# Swapping side chains on a minibinder for a CBS domain-containing protein

The target was a CBS domain-containing protein from Flavobacteriales: MIIENYIANDFPILGVDTTAEEALQTAVDFDFTHVFVENEGVFQGAVRKECLEENLRKNLGELLPYMDRFSILYESTLLDGVKLFHTFNTNVIPVINKNEEYQGYIAWDSIADELSKYPFFSETGALLTVEIPRTNYSMVEIAQIVESNNGKFYGALVTEMNEAFVRVTMRISNENLSSIDETFERYGYIIVQKFYTDEKEELLKSRYEFMQKYLEF

The starting design was a 68-residue minibinder: GLEEPPGTVPYYDPYERYLFFISLDQERLYYYDPARDEIIPVEEGITVSEETRARLRDFAALQRLREQ

Predicted starting complex, target first:
Amino acid sequence: MIIENYIANDFPILGVDTTAEEALQTAVDFDFTHVFVENEGVFQGAVRKECLEENLRKNLGELLPYMDRFSILYESTLLDGVKLFHTFNTNVIPVINKNEEYQGYIAWDSIADELSKYPFFSETGALLTVEIPRTNYSMVEIAQIVESNNGKFYGALVTEMNEAFVRVTMRISNENLSSIDETFERYGYIIVQKFYTDEKEELLKSRYEFMQKYLEF
Amino acid sequence: GLEEPPGTVPYYDPYERYLFFISLDQERLYYYDPARDEIIPVEEGITVSEETRARLRDFAALQRLREQ
């Protein structure tokens, strides 16, 4: 997942002599939270749209003390930038080379689009979260439980980890869910959450099995 | 949200791939430690290159201009 394929370059980096009013218009046109600033070809940082709104008559050089400083290298992976969107409350990240020259940007939409192509996010099926004591955590065991019950295992993420426990969220096929649940419980896992794309079919199955129980007398 | 150490500004370094927090007087330097999910002093967890320290100091000096 090298970001090189997702870098766009139609959002310009702005020089220190650019007015905040002009910079604000650029941010508004792209619906971006920040503009990026360079001085003599060297990336300086990012100025938040709110800062521009408060300082319309100043140029960007006068706003450098208020900038956020974040960037990624063009050889980085797409996931290397994910935390930056939250940390700096930004929807756009500047990409630089090792000489600190602007190469383009990655918007949050580009990450969301890339992730949407992964089977973990795009396949239909169940989303299951299990919990186990930290000392007993084994991703191999988790995958084995699913596959030994003839389920398809599309992947798993550790979604919470502390000294006491690990939580693992997995994307699996919706076949054999009852046996998978029972096997996890038998191995000492706690089922924290279950989300099924075919929830209606599971509900109808439960009602049918209930009806059979009472009618087979 | 992590609590930023008082009197610091955040700086993400793309070369070392750490989120740093540097005080404006440059006396305190922290980083986010993903293993602990905490912001701790750099001397408790990592070695920071001289090049990175220089970039952090330059950024802190620029940010200090807010007070003028």

Every structure and outcome here was computed, with each effect judged by comparing predicted interfaces, and nothing was measured.

## The binder's first strand and helix

The first variant put isoleucine in place of the binder's Tyr12 and tyrosine in place of Arg66. Tyr12 had paired its backbone with the target's Arg69 and packed on Phe70, Leu84 and Phe88, while Arg66 lay against the target's Pro65 and Tyr66. Incorporating both swaps was predicted to reduce affinity sharply, so the starting design remained the parent, the best design so far. The variant could not be placed reliably on the target. Isoleucine may have filled the aromatic ring's space poorly, though either swap could have been responsible.

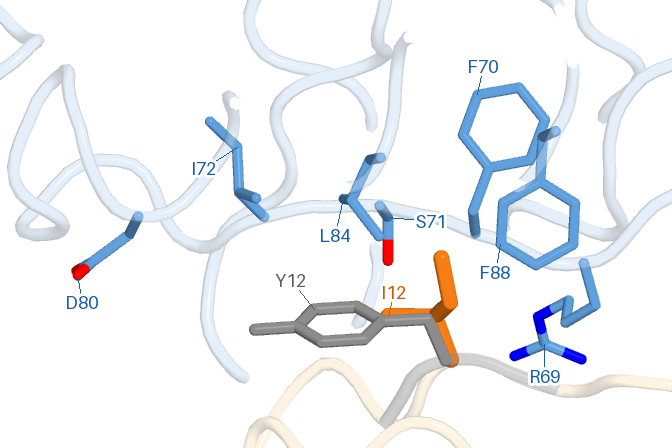
Isoleucine in place of Tyr12, overlaid on the parent's pose near the target's Arg69, Phe70, Leu84 and Phe88, with the old side chain gray, the new one orange and target residues blue. Throughout, dashed lines are the polar contacts of just the one model drawn; the discussion ignores those that don't recur across predictions.

Next came proline in place of Leu2, which had no lasting target contact, and valine in place of Leu62, a helix residue resting on the target's Leu64 and Pro65. The pair made for a better predicted binder, which became the parent. Pro2 stayed clear of the target, Val62 packed on Leu64, and the binder's Gln63 gained a hydrogen bond to Leu64's backbone. The shorter valine may have let the helix settle more snugly.

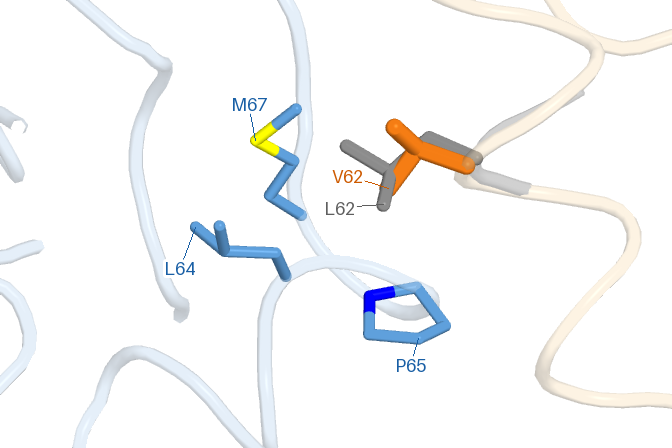
Valine in place of Leu62, beside the target's Leu64, Pro65 and Met67.

## Around the target's Asp80 and Phe88

Glycine then went in place of Pro10, which packed on the target's Phe88, and tyrosine in place of Arg17, which formed a salt bridge with the target's Asp80. Together they greatly decreased predicted affinity. Gly10 only grazed the target's Arg69 and Phe88, and Tyr17 only brushed Ser76, Asp80 and Lys83. Losing both a nonpolar contact and a charge pair probably explained the drop.

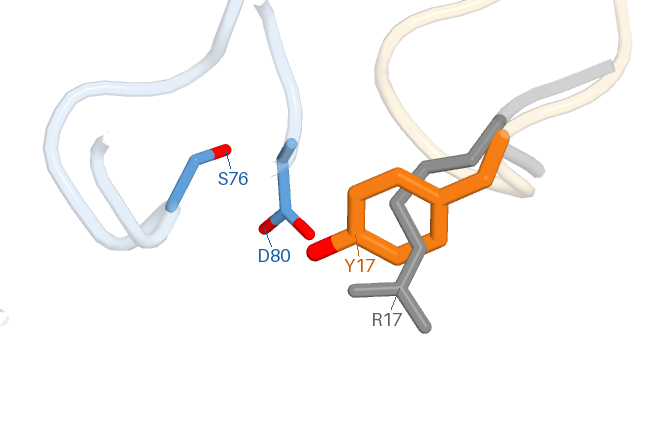
Tyrosine in place of Arg17, near the target's Ser76 and Asp80.

Another variant had leucine in place of Pro10, the neighbor of the target's Phe88, and histidine in place of Arg66, which touched the target's Pro65 and Tyr66. The model suggested that these swaps severely hindered recognition. With no dependable bound arrangement, there were no new contacts to explain why.

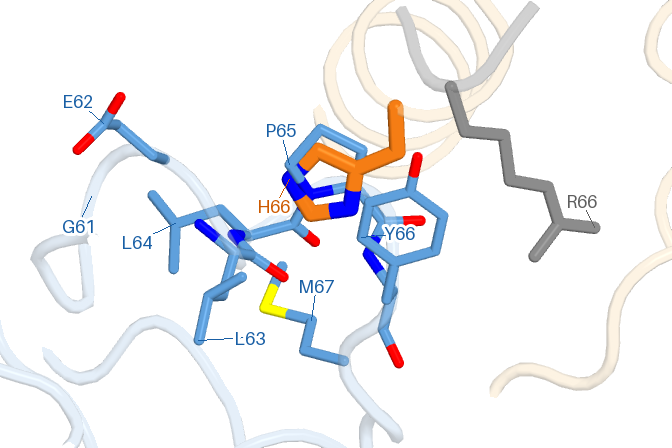
Histidine in place of Arg66, overlaid on the parent's pose near the target's Pro65 and Tyr66.

Phenylalanine was tried in place of both Tyr12, seated among the target's Phe70, Leu84 and Phe88, and Gln63, which hydrogen-bonded to the backbone of the target's Leu64, Pro65 and Met67. Incorporating the two was expected to cut affinity steeply. Phe12 kept tyrosine's packing and backbone pairing, but Phe63 merely skimmed Pro65 and Met67. That pointed toward position 63, where a phenyl ring could not donate hydrogen bonds, although a role for the missing tyrosine hydroxyl was not excluded.

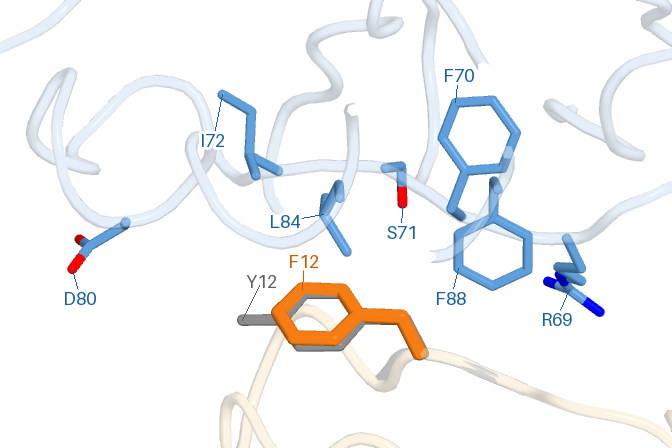
Phenylalanine in place of Tyr12, among the target's Arg69, Phe70, Leu84 and Phe88.

The following variant carried tyrosine in place of Leu19, a second-strand residue packed on the target's Thr87 and Phe88, and leucine in place of Arg55, which lightly touched the target's Glu100. This made for a much worse predicted binder, with no trustworthy position on the target. Tyrosine may have been too bulky for leucine's spot, or the charge of Arg55 may have mattered more than its faint contact implied.

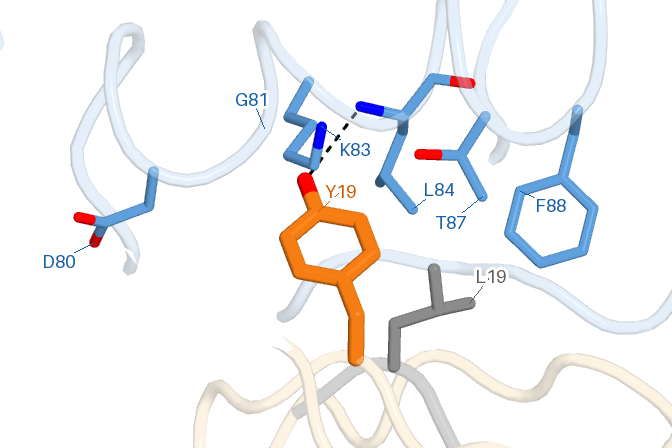
Tyrosine in place of Leu19, near the target's Lys83, Leu84, Thr87 and Phe88.

## The target's loop from Leu64 to Arg69

On the binder's helix, lysine went in place of Gln63, the partner of the target's Leu64, Pro65 and Met67 backbone, and alanine in place of Arg66, which lay on the target's Pro65 and Tyr66. The change increased predicted affinity, and this variant became the parent. Lys63 kept the backbone hydrogen bonds to Pro65 and Met67 and also packed on Pro65, while Ala66 preserved arginine's packing partners. Lysine's pairing of a hydrocarbon stem with a donor tip plausibly suited this loop, and a methyl group seemed enough at 66, but the two effects were not separated.

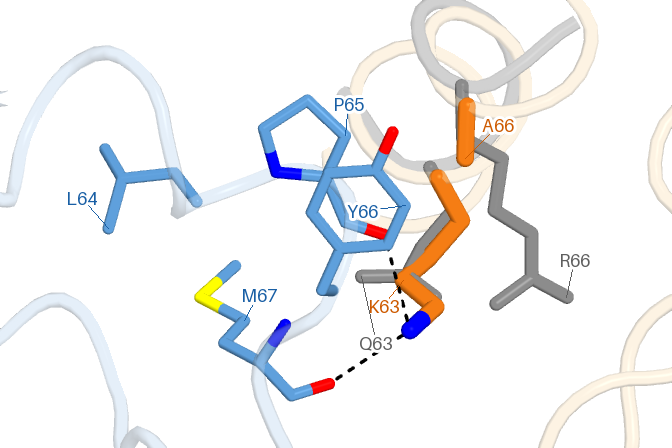
Lysine in place of Gln63 and alanine in place of Arg66, beside the target's Leu64, Pro65, Tyr66 and Met67.

In the first strand, phenylalanine went in place of Tyr11, which packed on the target's Arg69, and isoleucine in place of Tyr12, whose neighbors now included the target's Lys83 as well as Phe70, Leu84 and Phe88. The model suggested that recognition suffered badly, and it found no convincing complex. Isoleucine at 12 had now accompanied two large drops with different companion swaps, making it the likelier cause.

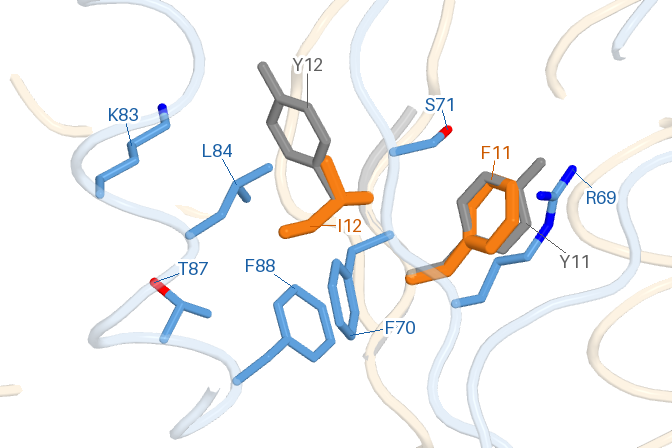
Phenylalanine in place of Tyr11 and isoleucine in place of Tyr12, overlaid on the parent's pose near the target's Arg69, Phe70, Leu84 and Phe88.

The same strand then received alanine in place of Pro10 and serine in place of Tyr11, residues that had rested on the target's Phe88 and Arg69 respectively. Incorporating them was predicted to leave affinity about the same, and the parent was kept. Both small side chains made only glancing contact. The binder's Pro14 gained packing on the target's Ser71 and Ile96, and Tyr15 reached Ile96 while losing its hydrogen bond to Glu100. These shifts may have offset the losses, or positions 10 and 11 may have contributed little.

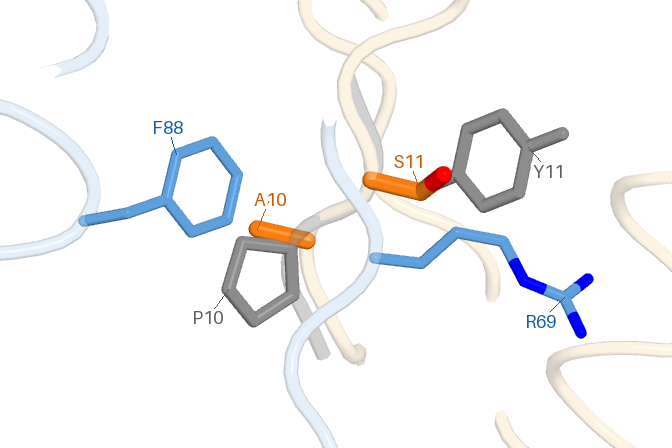
Alanine in place of Pro10 and serine in place of Tyr11, near the target's Arg69 and Phe88.

## The binder's second strand and its flanking contacts

One variant combined phenylalanine in place of Leu19, which lay on the target's Thr87 and Phe88, with leucine in place of Ala35, a loop residue just reaching the target's Met161 and Asn162. The result was a far worse predicted binder. Leu35 made no lasting contact, yet Phe19 added packing on the target's Lys83 and Leu84, and the binder's Asp58 gained a salt bridge with Arg69. These contacts did not explain the drop, though both aromatic swaps at 19 had now appeared in poor variants.

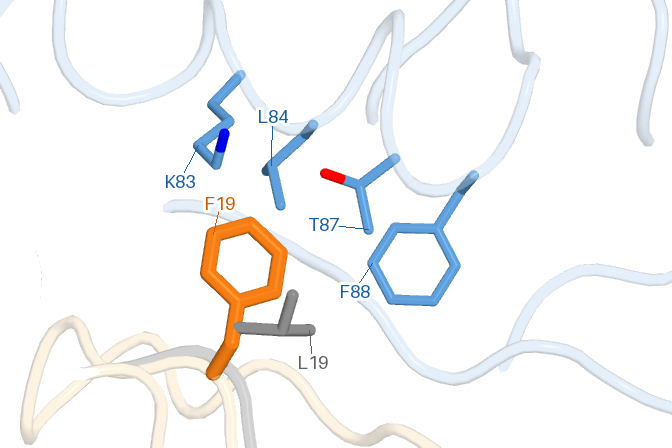
Phenylalanine in place of Leu19, against the target's Lys83, Leu84, Thr87 and Phe88.

Asparagine in place of Asp37, which had no regular target partner, came with leucine in place of Val62, by now packed on the target's Leu64 and Pro65. The change decreased predicted affinity. Asn37 remained out of contact and Leu62 kept valine's partners, but the binder's Phe59 lost its packing on Met67, and Lys63 its packing on Pro65. The longer leucine perhaps nudged the helix away from the target's loop.

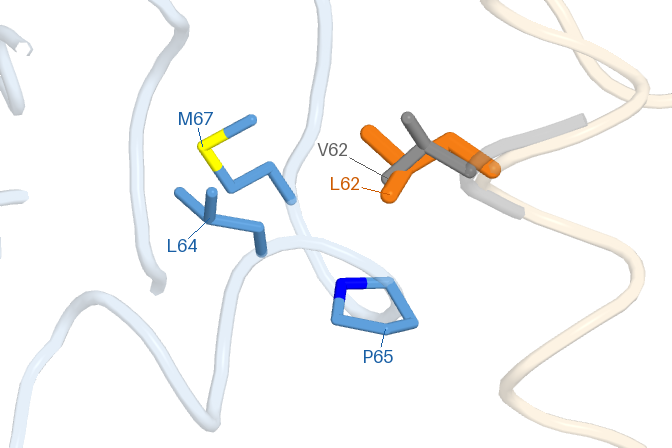
Leucine in place of Val62, beside the target's Leu64, Pro65 and Met67.

Serine was then put in place of both Pro10, which sat on the target's Phe88, and Arg17, the partner of the target's Asp80. The model suggested that this hindered recognition. Ser10 scarcely reached Phe88, and Ser17 lost steady contact. The binder's Pro14 picked up the target's Ser71, while Tyr15 traded its Glu100 hydrogen bond for one to Asn97's backbone. Since a small residue at 10 had been tolerated before, the lost salt bridge was the likelier cause.

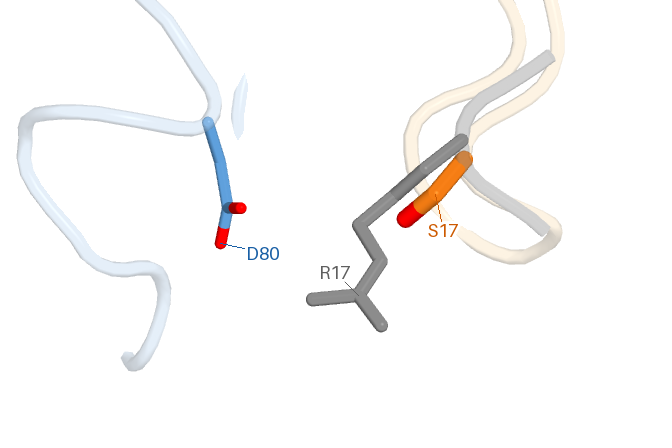
Serine in place of Arg17, near the target's Asp80.

Tryptophan in place of Tyr12, nestled against the target's Phe70, Lys83, Leu84 and Phe88, was paired with phenylalanine in place of Lys63, which bonded to the target's Pro65 and Met67 backbone. Incorporating both was predicted to lower affinity drastically, and the binder's placement became uncertain. Tryptophan may have overfilled the site, but phenylalanine again removed the donor at 63, which could have been enough.

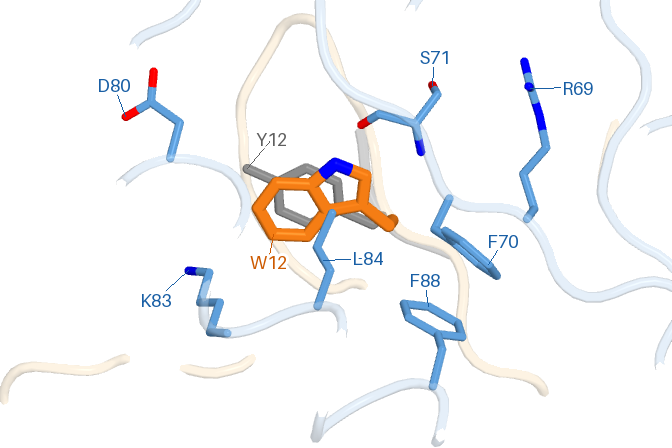
Tryptophan in place of Tyr12, overlaid on the parent's pose near the target's Phe70, Lys83, Leu84 and Phe88.

## The binder's Pro14–Tyr15 loop and the helix

Isoleucine went in place of Pro10, next to the target's Phe88, and lysine in place of Tyr15, which packed on the target's Leu73 and hydrogen-bonded to Glu100. They made for a much poorer predicted binder. Ile10 still packed on Phe88 and the binder's Arg17 added packing on Asp80, but Lys15 only brushed the target's Leu73 and Lys98. A flexible, charged chain was probably a poor substitute for a ring, especially near another lysine.

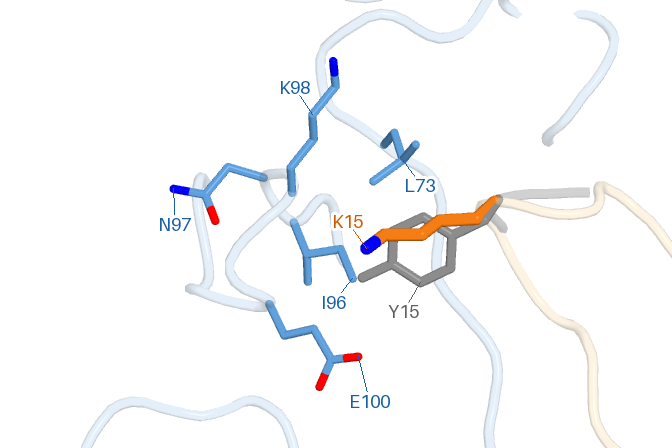
Lysine in place of Tyr15, near the target's Leu73, Lys98 and Glu100.

Leucine in place of Tyr12, from the patch around the target's Phe70 and Phe88, came with valine in place of Tyr15, the contact for the target's Leu73 and Glu100. Predicted affinity fell steeply, and no credible complex emerged. Both rings had given way to smaller aliphatic groups, which likely covered less surface, and valine could not hydrogen-bond to Glu100 through its side chain.

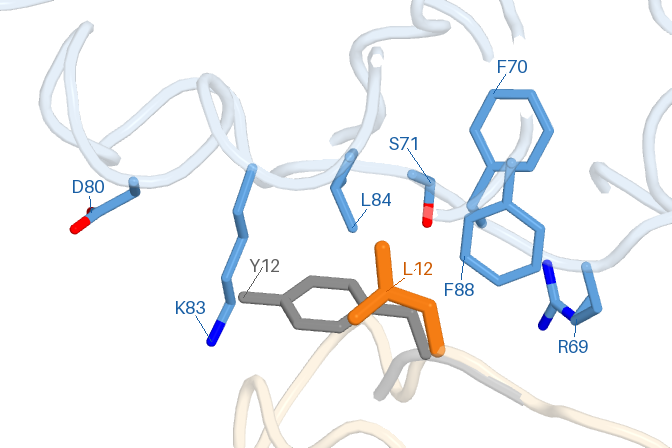
Leucine in place of Tyr12, overlaid on the parent's pose near the target's Phe70, Leu84 and Phe88.

Within the loop, threonine went in place of Pro14, which rested on the target's Ile72, and glutamate in place of Tyr15, which met the target's Leu73 and Glu100. The model suggested greatly impaired recognition and could not settle on a bound position. Losing proline may have loosened the loop, and glutamate may have been repelled by Glu100.

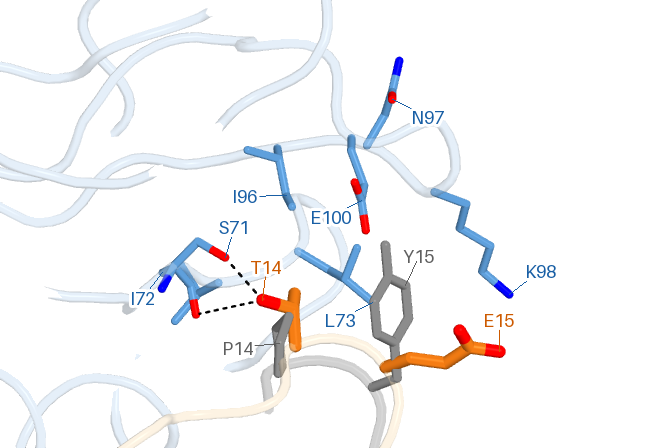
Threonine in place of Pro14 and glutamate in place of Tyr15, overlaid on the parent's pose near the target's Ile72, Leu73 and Glu100.

Valine in place of Ile22, a strand residue without a steady target contact, was combined with leucine in place of Val62, which touched the target's Leu64 and Pro65. Incorporating these was expected to reduce affinity. Val22 stayed off the interface and Leu62 kept valine's partners, but the binder's Lys63 again lost its packing on Pro65. The same loss with a different companion swap strengthened the inference that valine fitted better at 62.

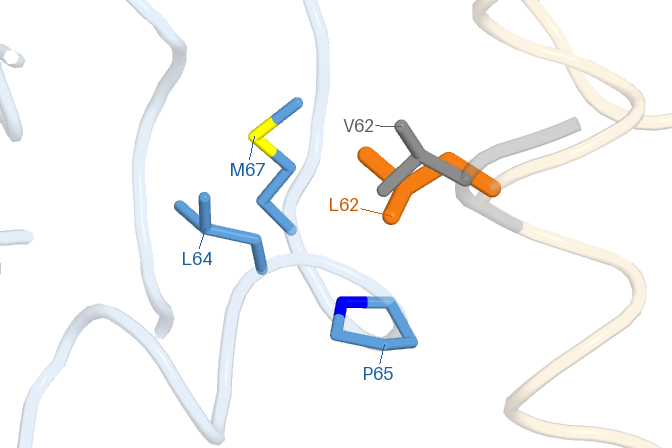
Leucine in place of Val62, next to the target's Leu64, Pro65 and Met67.

## The whole interface

The best design carried proline in place of Leu2, valine in place of Leu62, lysine in place of Gln63 and alanine in place of Arg66. It was predicted to bind far better than the start, with a confidently modelled interface.

Its sequence was: GPEEPPGTVPYYDPYERYLFFISLDQERLYYYDPARDEIIPVEEGITVSEETRARLRDFAAVKRLAEQ

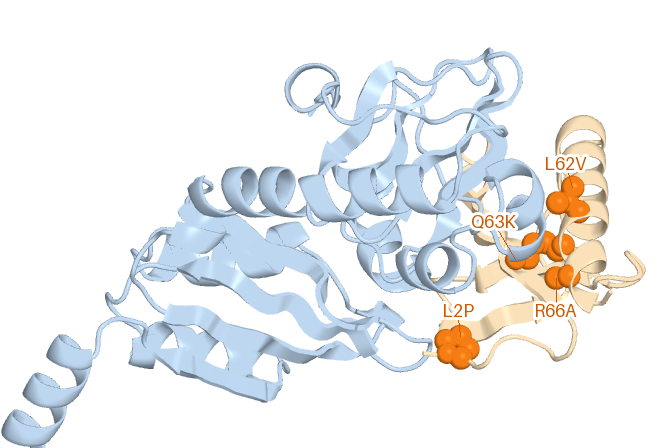
The whole final complex, with the target pale blue, the binder pale orange and the side chains that differ from the start as orange spheres.

Because swaps came in pairs, the preferences at single positions were inferences. On the binder's strands, the predictions favored Tyr12, paired through its backbone with the target's Arg69 and packed among Phe70, Lys83, Leu84 and Phe88. They also favored Leu19 against Thr87 and Phe88, and a positive Arg17 opposite Asp80. In the binder's loop, they favored keeping Pro14 on the target's Ile72 and the Tyr15 ring on Leu73. Positions 10 and 11 tolerated alanine and serine together.

Along the helix, where the binder's Phe59 and Leu65 packed on the target but were never varied, the predictions favored a compact valine at 62, a hydrogen-bond donor such as lysine at 63 and a small alanine at 66, all facing the target's Leu64–Met67 stretch. They argued against aliphatic residues or tryptophan at 12, losing the ring at 15 or the charge at 17, and aromatic side chains at 19, 63 or 66.